# Minibinder design review: a Nonomuraea anti-sigma regulatory factor

The target is an anti-sigma regulatory factor (Ser/Thr protein kinase) from Nonomuraea.

Target sequence: MTWSFTRADARHLRRSLATHVAGRGLSGVRCAEFVLAVHEGVMNVVEHGGGAGRVRLWRARHLLCCEISDGGPGIPTQCLDRAGMPGPDGECGRGLWLMDQLTDTVTVTSGLQGTVIQISVRLPA

Starting binder sequence: SKNRALAKALIDRAFKVMKKKKASPDDIRELKRLEREFKHAGSKEERERIAAAIIQLLFKFLD

A model of the two together, with the target as the first chain:
Amino acid sequence: MTWSFTRADARHLRRSLATHVAGRGLSGVRCAEFVLAVHEGVMNVVEHGGGAGRVRLWRARHLLCCEISDGGPGIPTQCLDRAGMPGPDGECGRGLWLMDQLTDTVTVTSGLQGTVIQISVRLPA
Amino acid sequence: SKNRALAKALIDRAFKVMKKKKASPDDIRELKRLEREFKHAGSKEERERIAAAIIQLLFKFLD
Repeated sequence: MTWSFTRADARHLRRSLATHVAGRGLSGVRCAEFVLAVHEGVMNVVEHGGGAGRVRLWRARHLLCCEISDGGPGIPTQCLDRAGMPGPDGECGRGLWLMDQLTDTVTVTSGLQGTVIQISVRLPA
Repeated sequence: SKNRALAKALIDRAFKVMKKKKASPDDIRELKRLEREFKHAGSKEERERIAAAIIQLLFKFLD
């Protein structure tokens, strides 16, 4: 499934995503965590990627995967540190750190062609 | 475990967002209650329930 979005769409996208994820066998906390992780990625795009992007959701065997992407200028290098500070002033990179805590994998590719953030969680057997 | 660091981060983010969005006193009290419950949680299941509740409260105020 694929959604295009801007800042104005973030709440709507989050609700639509939650519906699709809930049907995939994630528990309440796992579903909430996954949806929050996608929200952090969407806000990264809105704040650093030029304000518009795309979300893809798919299943690959035992993994639920989500990709958040944009064609903007890319994420500042200092924001790519996923060991970034969880502290109050960790505006840059805090979202990626939180995504890593909420999911099983996070990968980020960012450059002049834009940003791709991919997250995955293992589904219950 | 990892759950304590995540819960602290979720609580801190929730306070910041709710203050920015001028959340009601009732909502602030609920977040403070969830913080206390997490501190005293004795099982993994209880901690997960509390984390889920914090995230749901966050969603009320997130863009």

Every structure and outcome here is a computer prediction rather than a laboratory measurement.

## Round 1

L6→F + L10→Y is predicted to leave binding about where it starts. In the binder's first helix, L6 rests against target Q101 and L102, whereas F6 keeps only Q101. Position 10 goes from grazing target L36 and L98 to packing against E33 and L102. The gains and losses may cancel, and the starting sequence remains the working design.

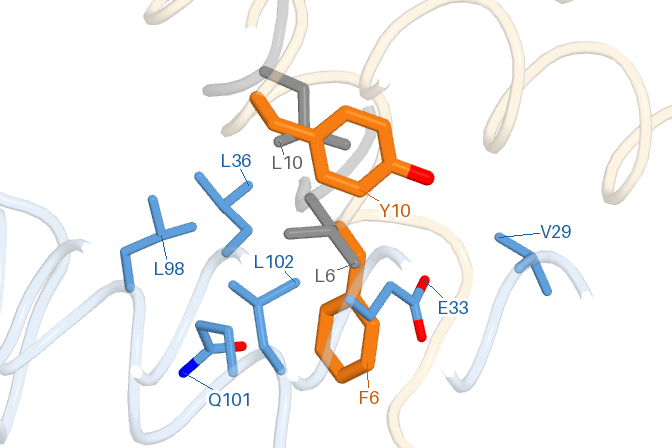
L6→F + L10→Y near target E33, Q101 and L102, with old side chains gray, new ones orange and target residues blue. Dashes in these pictures mark polar contacts in a single prediction; only those that persist from model to model count as bonds in the text.

## Round 2

L58→W + K60→Y + D63→N is predicted to weaken binding severely. Beforehand, these C-terminal binder residues pack against target L36, brush R11 and make a backbone hydrogen bond to R14, respectively. The variant cannot be placed reliably on the target, so its contacts offer no explanation. All three swaps are dropped.

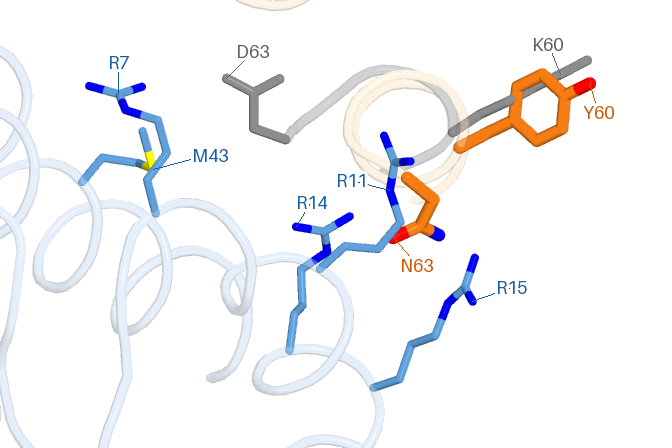
K60→Y + D63→N, laid onto the earlier design's pose, near target R11, R14 and M43.

## Round 3

A52→L + D63→P is predicted to strengthen binding. In binder helix 3, the larger L52 covers target G28 as well as V29. P63 keeps the terminal backbone hydrogen bond to target R14 and adds packing against M43, while binder F59 gains a backbone bond to target R11. Extra nonpolar contact at either site could be responsible. Both swaps enter the working design.

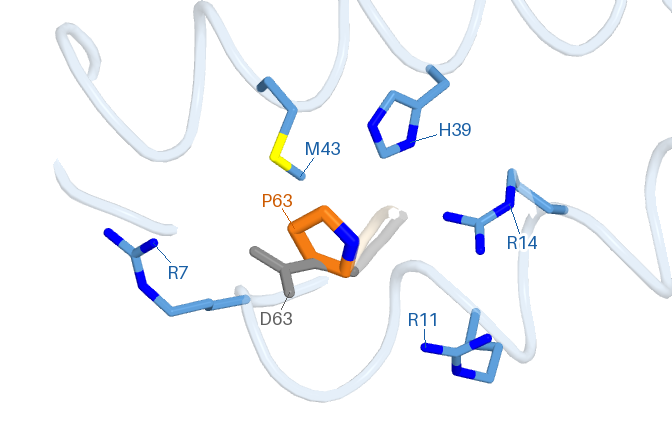
D63→P beside target R11, R14, H39 and M43.

## Round 4

S1→E + L6→M + D12→E is predicted to diminish binding and is set aside. Binder S1 packs against target Q101 and hydrogen-bonds to its backbone, but E1 makes no lasting contact. M6 adds target E33 to its neighbors, and E12 only skims R94. Despite other gains along helix 1, binder F59 and L62 lose backbone bonds to target R11 and R14, respectively. Losses at both ends may outweigh the new contacts.

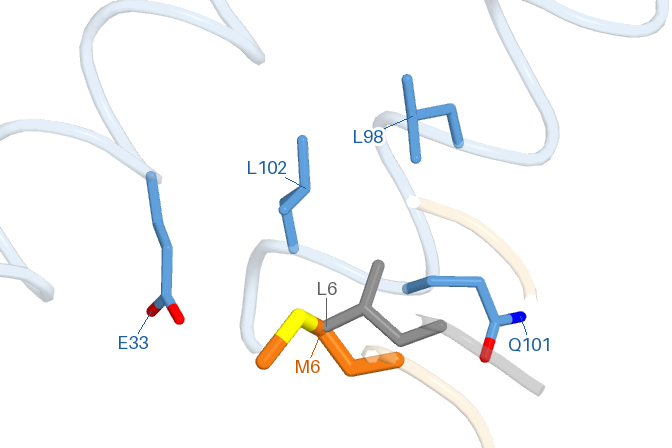
L6→M among target E33, L98, Q101 and L102.

## Round 5

On its own, A9→F is predicted to boost binding. The alanine in helix 1 reaches only target W97, while phenylalanine contacts M85, R94, W97 and L98. Binder L10 also settles against target L98. The ring probably fills a largely hydrophobic patch that a methyl group leaves open. F9 is carried forward.

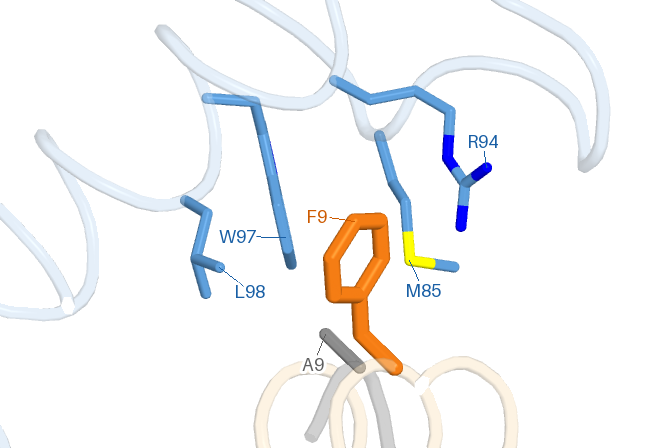
A9→F with target M85, R94, W97 and L98.

## Round 6

F9→N + K16→R + P63→Y is predicted to diminish binding sharply. The swaps replace the binder's F9 ring, a lysine that pairs with target D89 while lying near R94, and the proline against target M43. No trustworthy pose emerges. Putting polar asparagine on a hydrophobic patch is a plausible cost, but it is not tested alone. The working design stands.

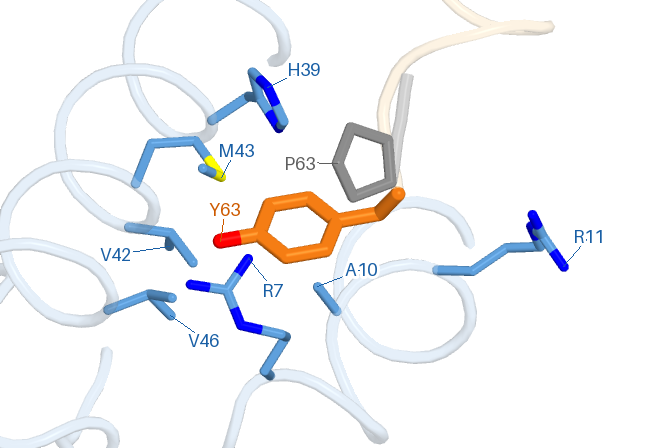
P63→Y near target R7, A10, H39 and M43.

## Round 7

Together, L10→F + E48→Q are predicted to weaken binding greatly, and neither is kept. Binder position 10 shifts from target L98 to L36, while position 48 stays against V29. Binder I55 loses its packing with target E33 and L36, which suggests that F10 intrudes where helix 3 sits. Removing the charge at 48 may also matter.

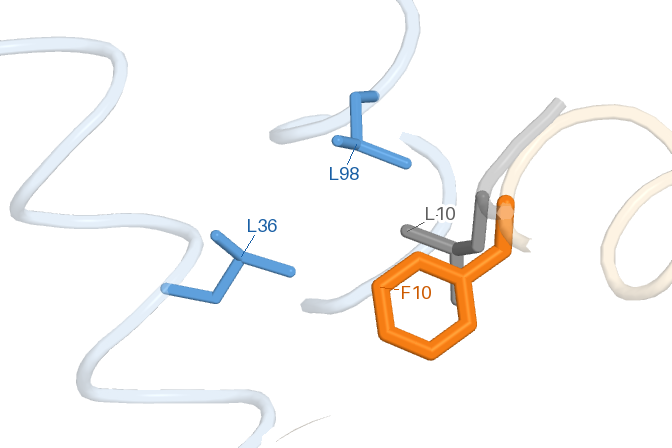
L10→F with target L36 and L98.

## Round 8

L6→H + F9→W + P63→I is predicted to weaken binding. H6 gives up target L102, W9 retains only W97 of the patch that F9 covers, and binder L10 leaves target L98. I63 preserves proline's contacts and adds target R7 and A10. The thinner packing along helix 1 seems the likelier cause, and the swaps are discarded.

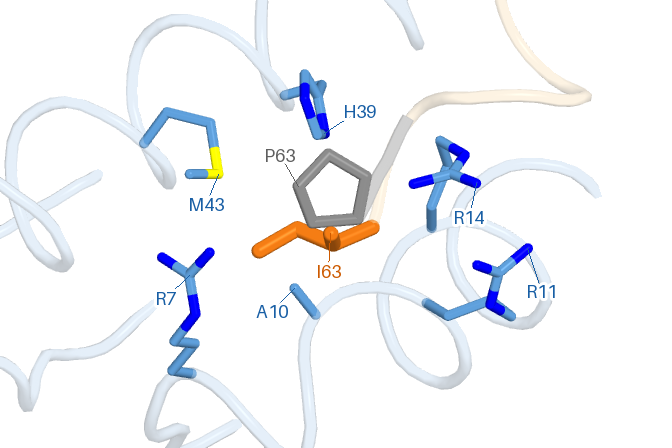
P63→I beside target R7, A10, R14 and M43.

## Round 9

R13→Y + E48→D + A51→K is predicted to boost binding, and all three join the working design. In helix 1, Y13 trades a salt bridge with target E40 for a hydrogen bond, and lies against E40 and L98. In helix 3, D48 stays on target V29. K51 packs against V29, which alanine scarcely reaches, and forms a salt bridge with target E33. Both Y13 and K51 combine packing with a polar interaction, so either could drive the gain.

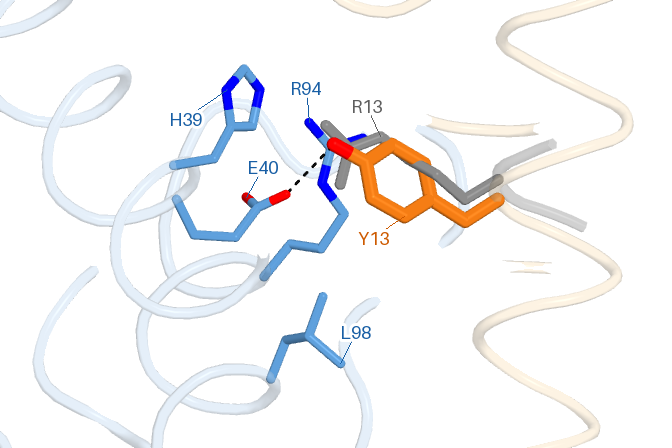
R13→Y among target H39, E40, R94 and L98.

## Round 10

K8→Q makes no appreciable difference to predicted binding. Neither side chain at this helix 1 position holds a contact with the target, which probably explains the indifference. K8 stays.

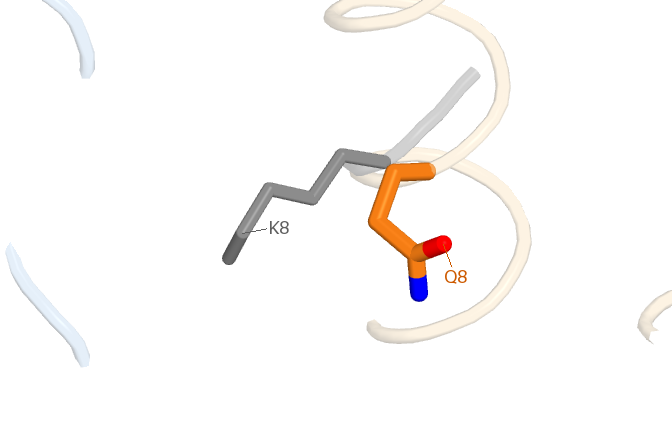
K8→Q, with no target residue close enough to draw.

## Round 11

With K2→R + I50→V + F59→D, predicted binding holds steady. R2 hydrogen-bonds to the backbone of target D100 and Q101, where lysine only brushes Q101, and position 50 remains out of contact. D59 gives up packing against target R14, V35 and L36 and a backbone bond to R14, but forms salt bridges with R11, R14 and R15. Charge pairing may compensate for the lost ring. None is adopted.

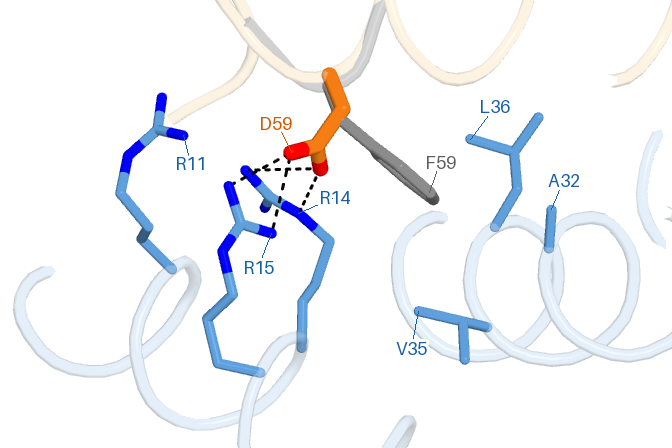
F59→D near target R11, R14, R15, V35 and L36.

## Round 12

The single swap F59→H is predicted to diminish binding. Histidine keeps the backbone bonds to target R11 and R14 and still touches V35 and L36, but hydrogen-bonds to R14 in place of packing against it. A smaller, more polar ring may cover this patch less well without offering aspartate's negative charge. F59 is retained.

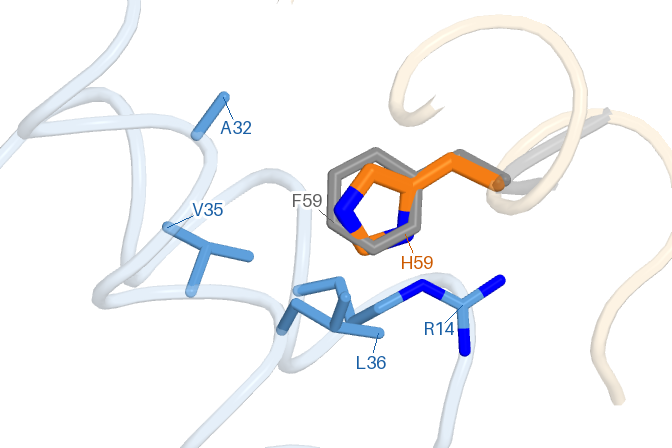
F59→H with target R14, A32, V35 and L36.

## Round 13

E45→A + F59→D leaves predicted binding essentially unchanged. Binder position 45 has no stable target contact in either form. D59 again exchanges packing for salt bridges, here with target R14 and R15, and binder L58 picks up target L36. Seeing this without R2 supports the idea of an even trade at 59. The working design stays as it is.

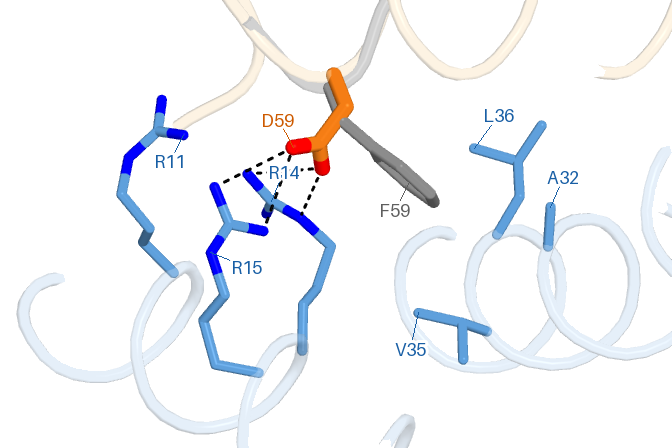
F59→D beside target R14, R15, V35 and L36.

## Round 14

K51→M + L52→F is predicted neither to strengthen nor to weaken binding. M51 stays against target V29 but cannot form the salt bridge with E33, while F52 adds A32 to the contacts with G28 and V29. Broader packing may offset the lost charge pair. Neither swap is kept.

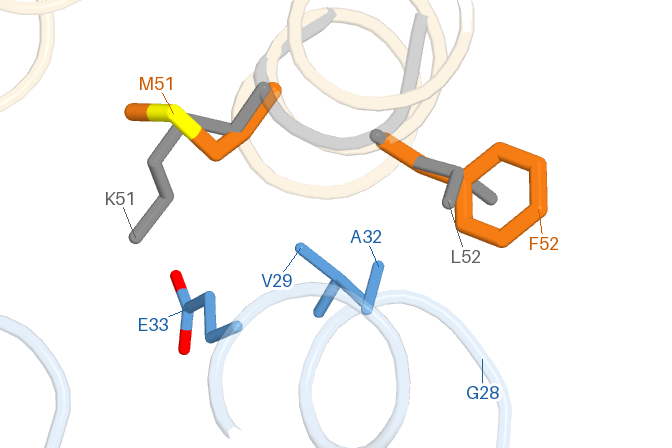
K51→M + L52→F along target G28, V29, A32 and E33.

## Round 15

I55→L + F59→Q is predicted to weaken binding and is dropped. Binder I55 spans target A32, E33 and L36, but the differently branched leucine meets only A32. Q59 keeps its backbone bonds yet loses the packing against target R14, V35 and L36. New contacts from binder L6, L58 and P63 apparently fall short of replacing this helix 3 packing, though the two swaps' shares are unknown.

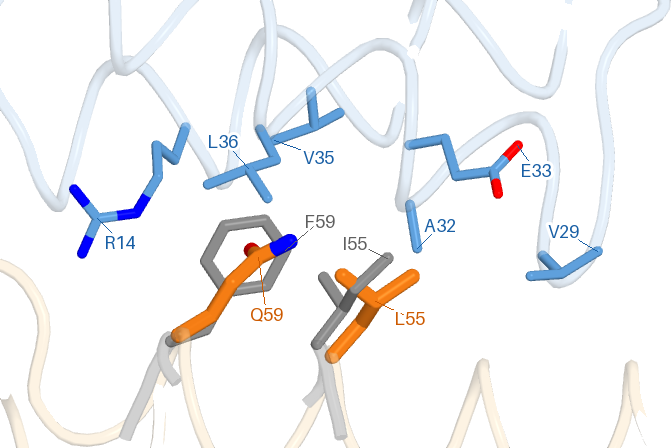
I55→L + F59→Q near target R14, A32, E33, V35 and L36.

## Round 16

Predicted binding is about the same after L52→Q + F59→M + K60→Q. Q52 still covers target G28 and V29 and adds a hydrogen bond to the V29 backbone. M59 maintains nonpolar contact with target V35 and L36 but no longer packs against R14, and positions 59 and 60 lose their backbone bonds to R11. Added packing by binder L6 and L58 may help balance this. The working design is unchanged.

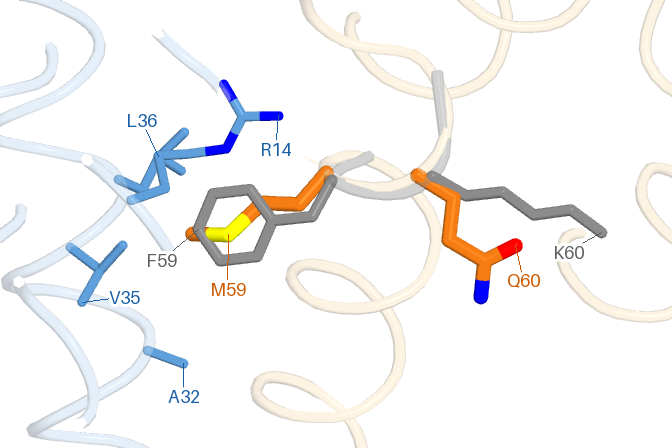
F59→M + K60→Q with target R14, A32, V35 and L36.

## Round 17

D48→K + F59→L + L62→W is predicted to diminish binding drastically, so none is carried forward. L59 adds target H39 to its packing. W62 spreads from H39 across target A10, L13, R14, V35 and V42, bonding to the A10 backbone but losing leucine's backbone bonds to R11 and R14. Binder P63 loses its R14 bond too. Farther up helix 3, K48 hardly reaches target V29, K51 slips off it, and L52 leaves G28. The bulky tryptophan may displace the helix, although the charge reversal at 48 could contribute.

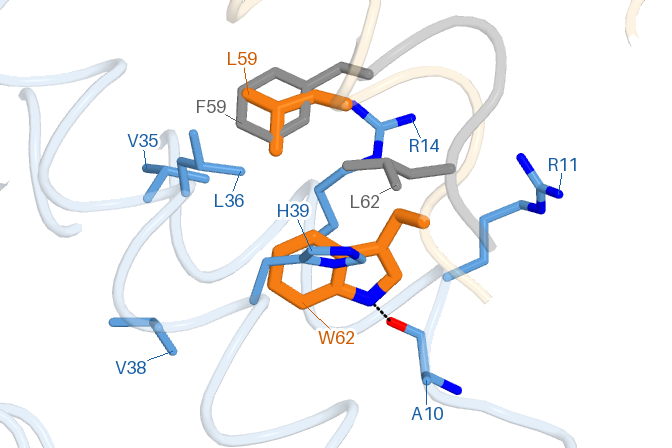
F59→L + L62→W among target A10, R11, R14, V35 and H39.

## Round 18

K16→H is predicted to have little effect on binding. In helix 1, histidine packs against target loop residues P88 and D89, which lysine only grazes. Closer contact with this loop seems to add little, and K16 remains.

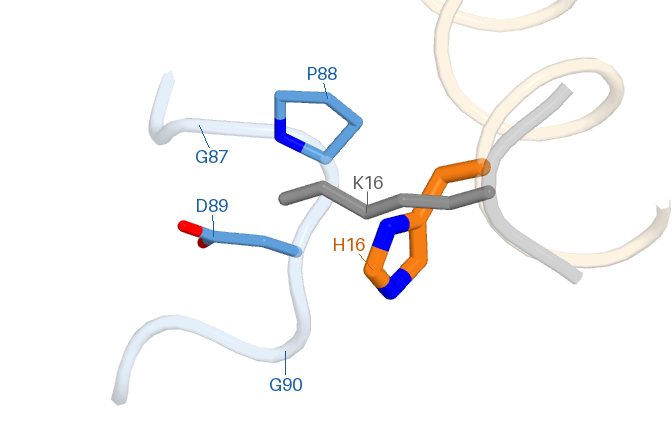
K16→H beside target G87, P88, D89 and G90.

## The final design

The best design overall comes from round 9 and carries A9→F + R13→Y + E48→D + A51→K + A52→L + D63→P. These swaps are predicted to strengthen binding greatly over the start, with a confidently modelled interface.

Final sequence: SKNRALAKFLIDYAFKVMKKKKASPDDIRELKRLEREFKHAGSKEERDRIKLAIIQLLFKFLP

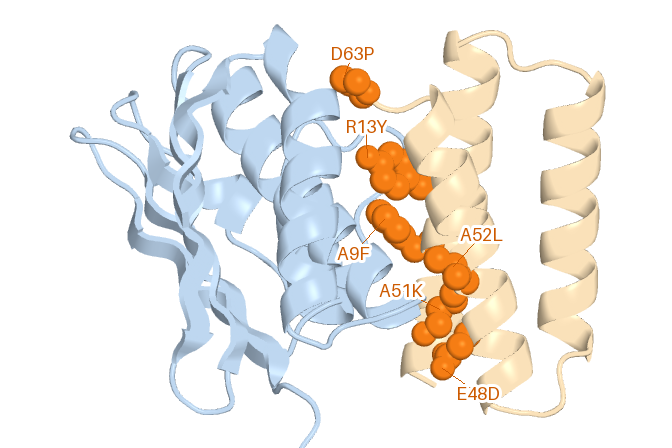
The whole final complex, with the target pale blue, the binder pale orange and side chains that differ from the start as orange spheres.

## What the predictions favor

On binder helix 1, the predictions favor phenylalanine at 9 against target M85, R94, W97 and L98, the only gain traced to a single swap. They also favor leucines at 6 and 10, and a tyrosine at 13 that both bonds to target E40 and covers L98, though that evidence comes from combined swaps.

On helix 3, the favored arrangement surrounds target V29 with binder D48, K51 and a side chain larger than alanine at 52. K51 pairs with target E33, and the branched I55 spans A32, E33 and L36. Position 59 appears to need either hydrophobic coverage of target V35 and L36, from phenylalanine or perhaps methionine, or aspartate to pair with the nearby arginines. At the tail, compact L62 and P63 rest on target H39 and M43 while the binder backbone engages R11 and R14.

The predictions argue directly against histidine at 59. F10, L55, Q59, W58, W62, and asparagine or tryptophan at 9 also deserve caution in the binder, although each appears only alongside other swaps. Extra local contact seems a poor bargain when it costs helix packing or the tail's backbone bonds.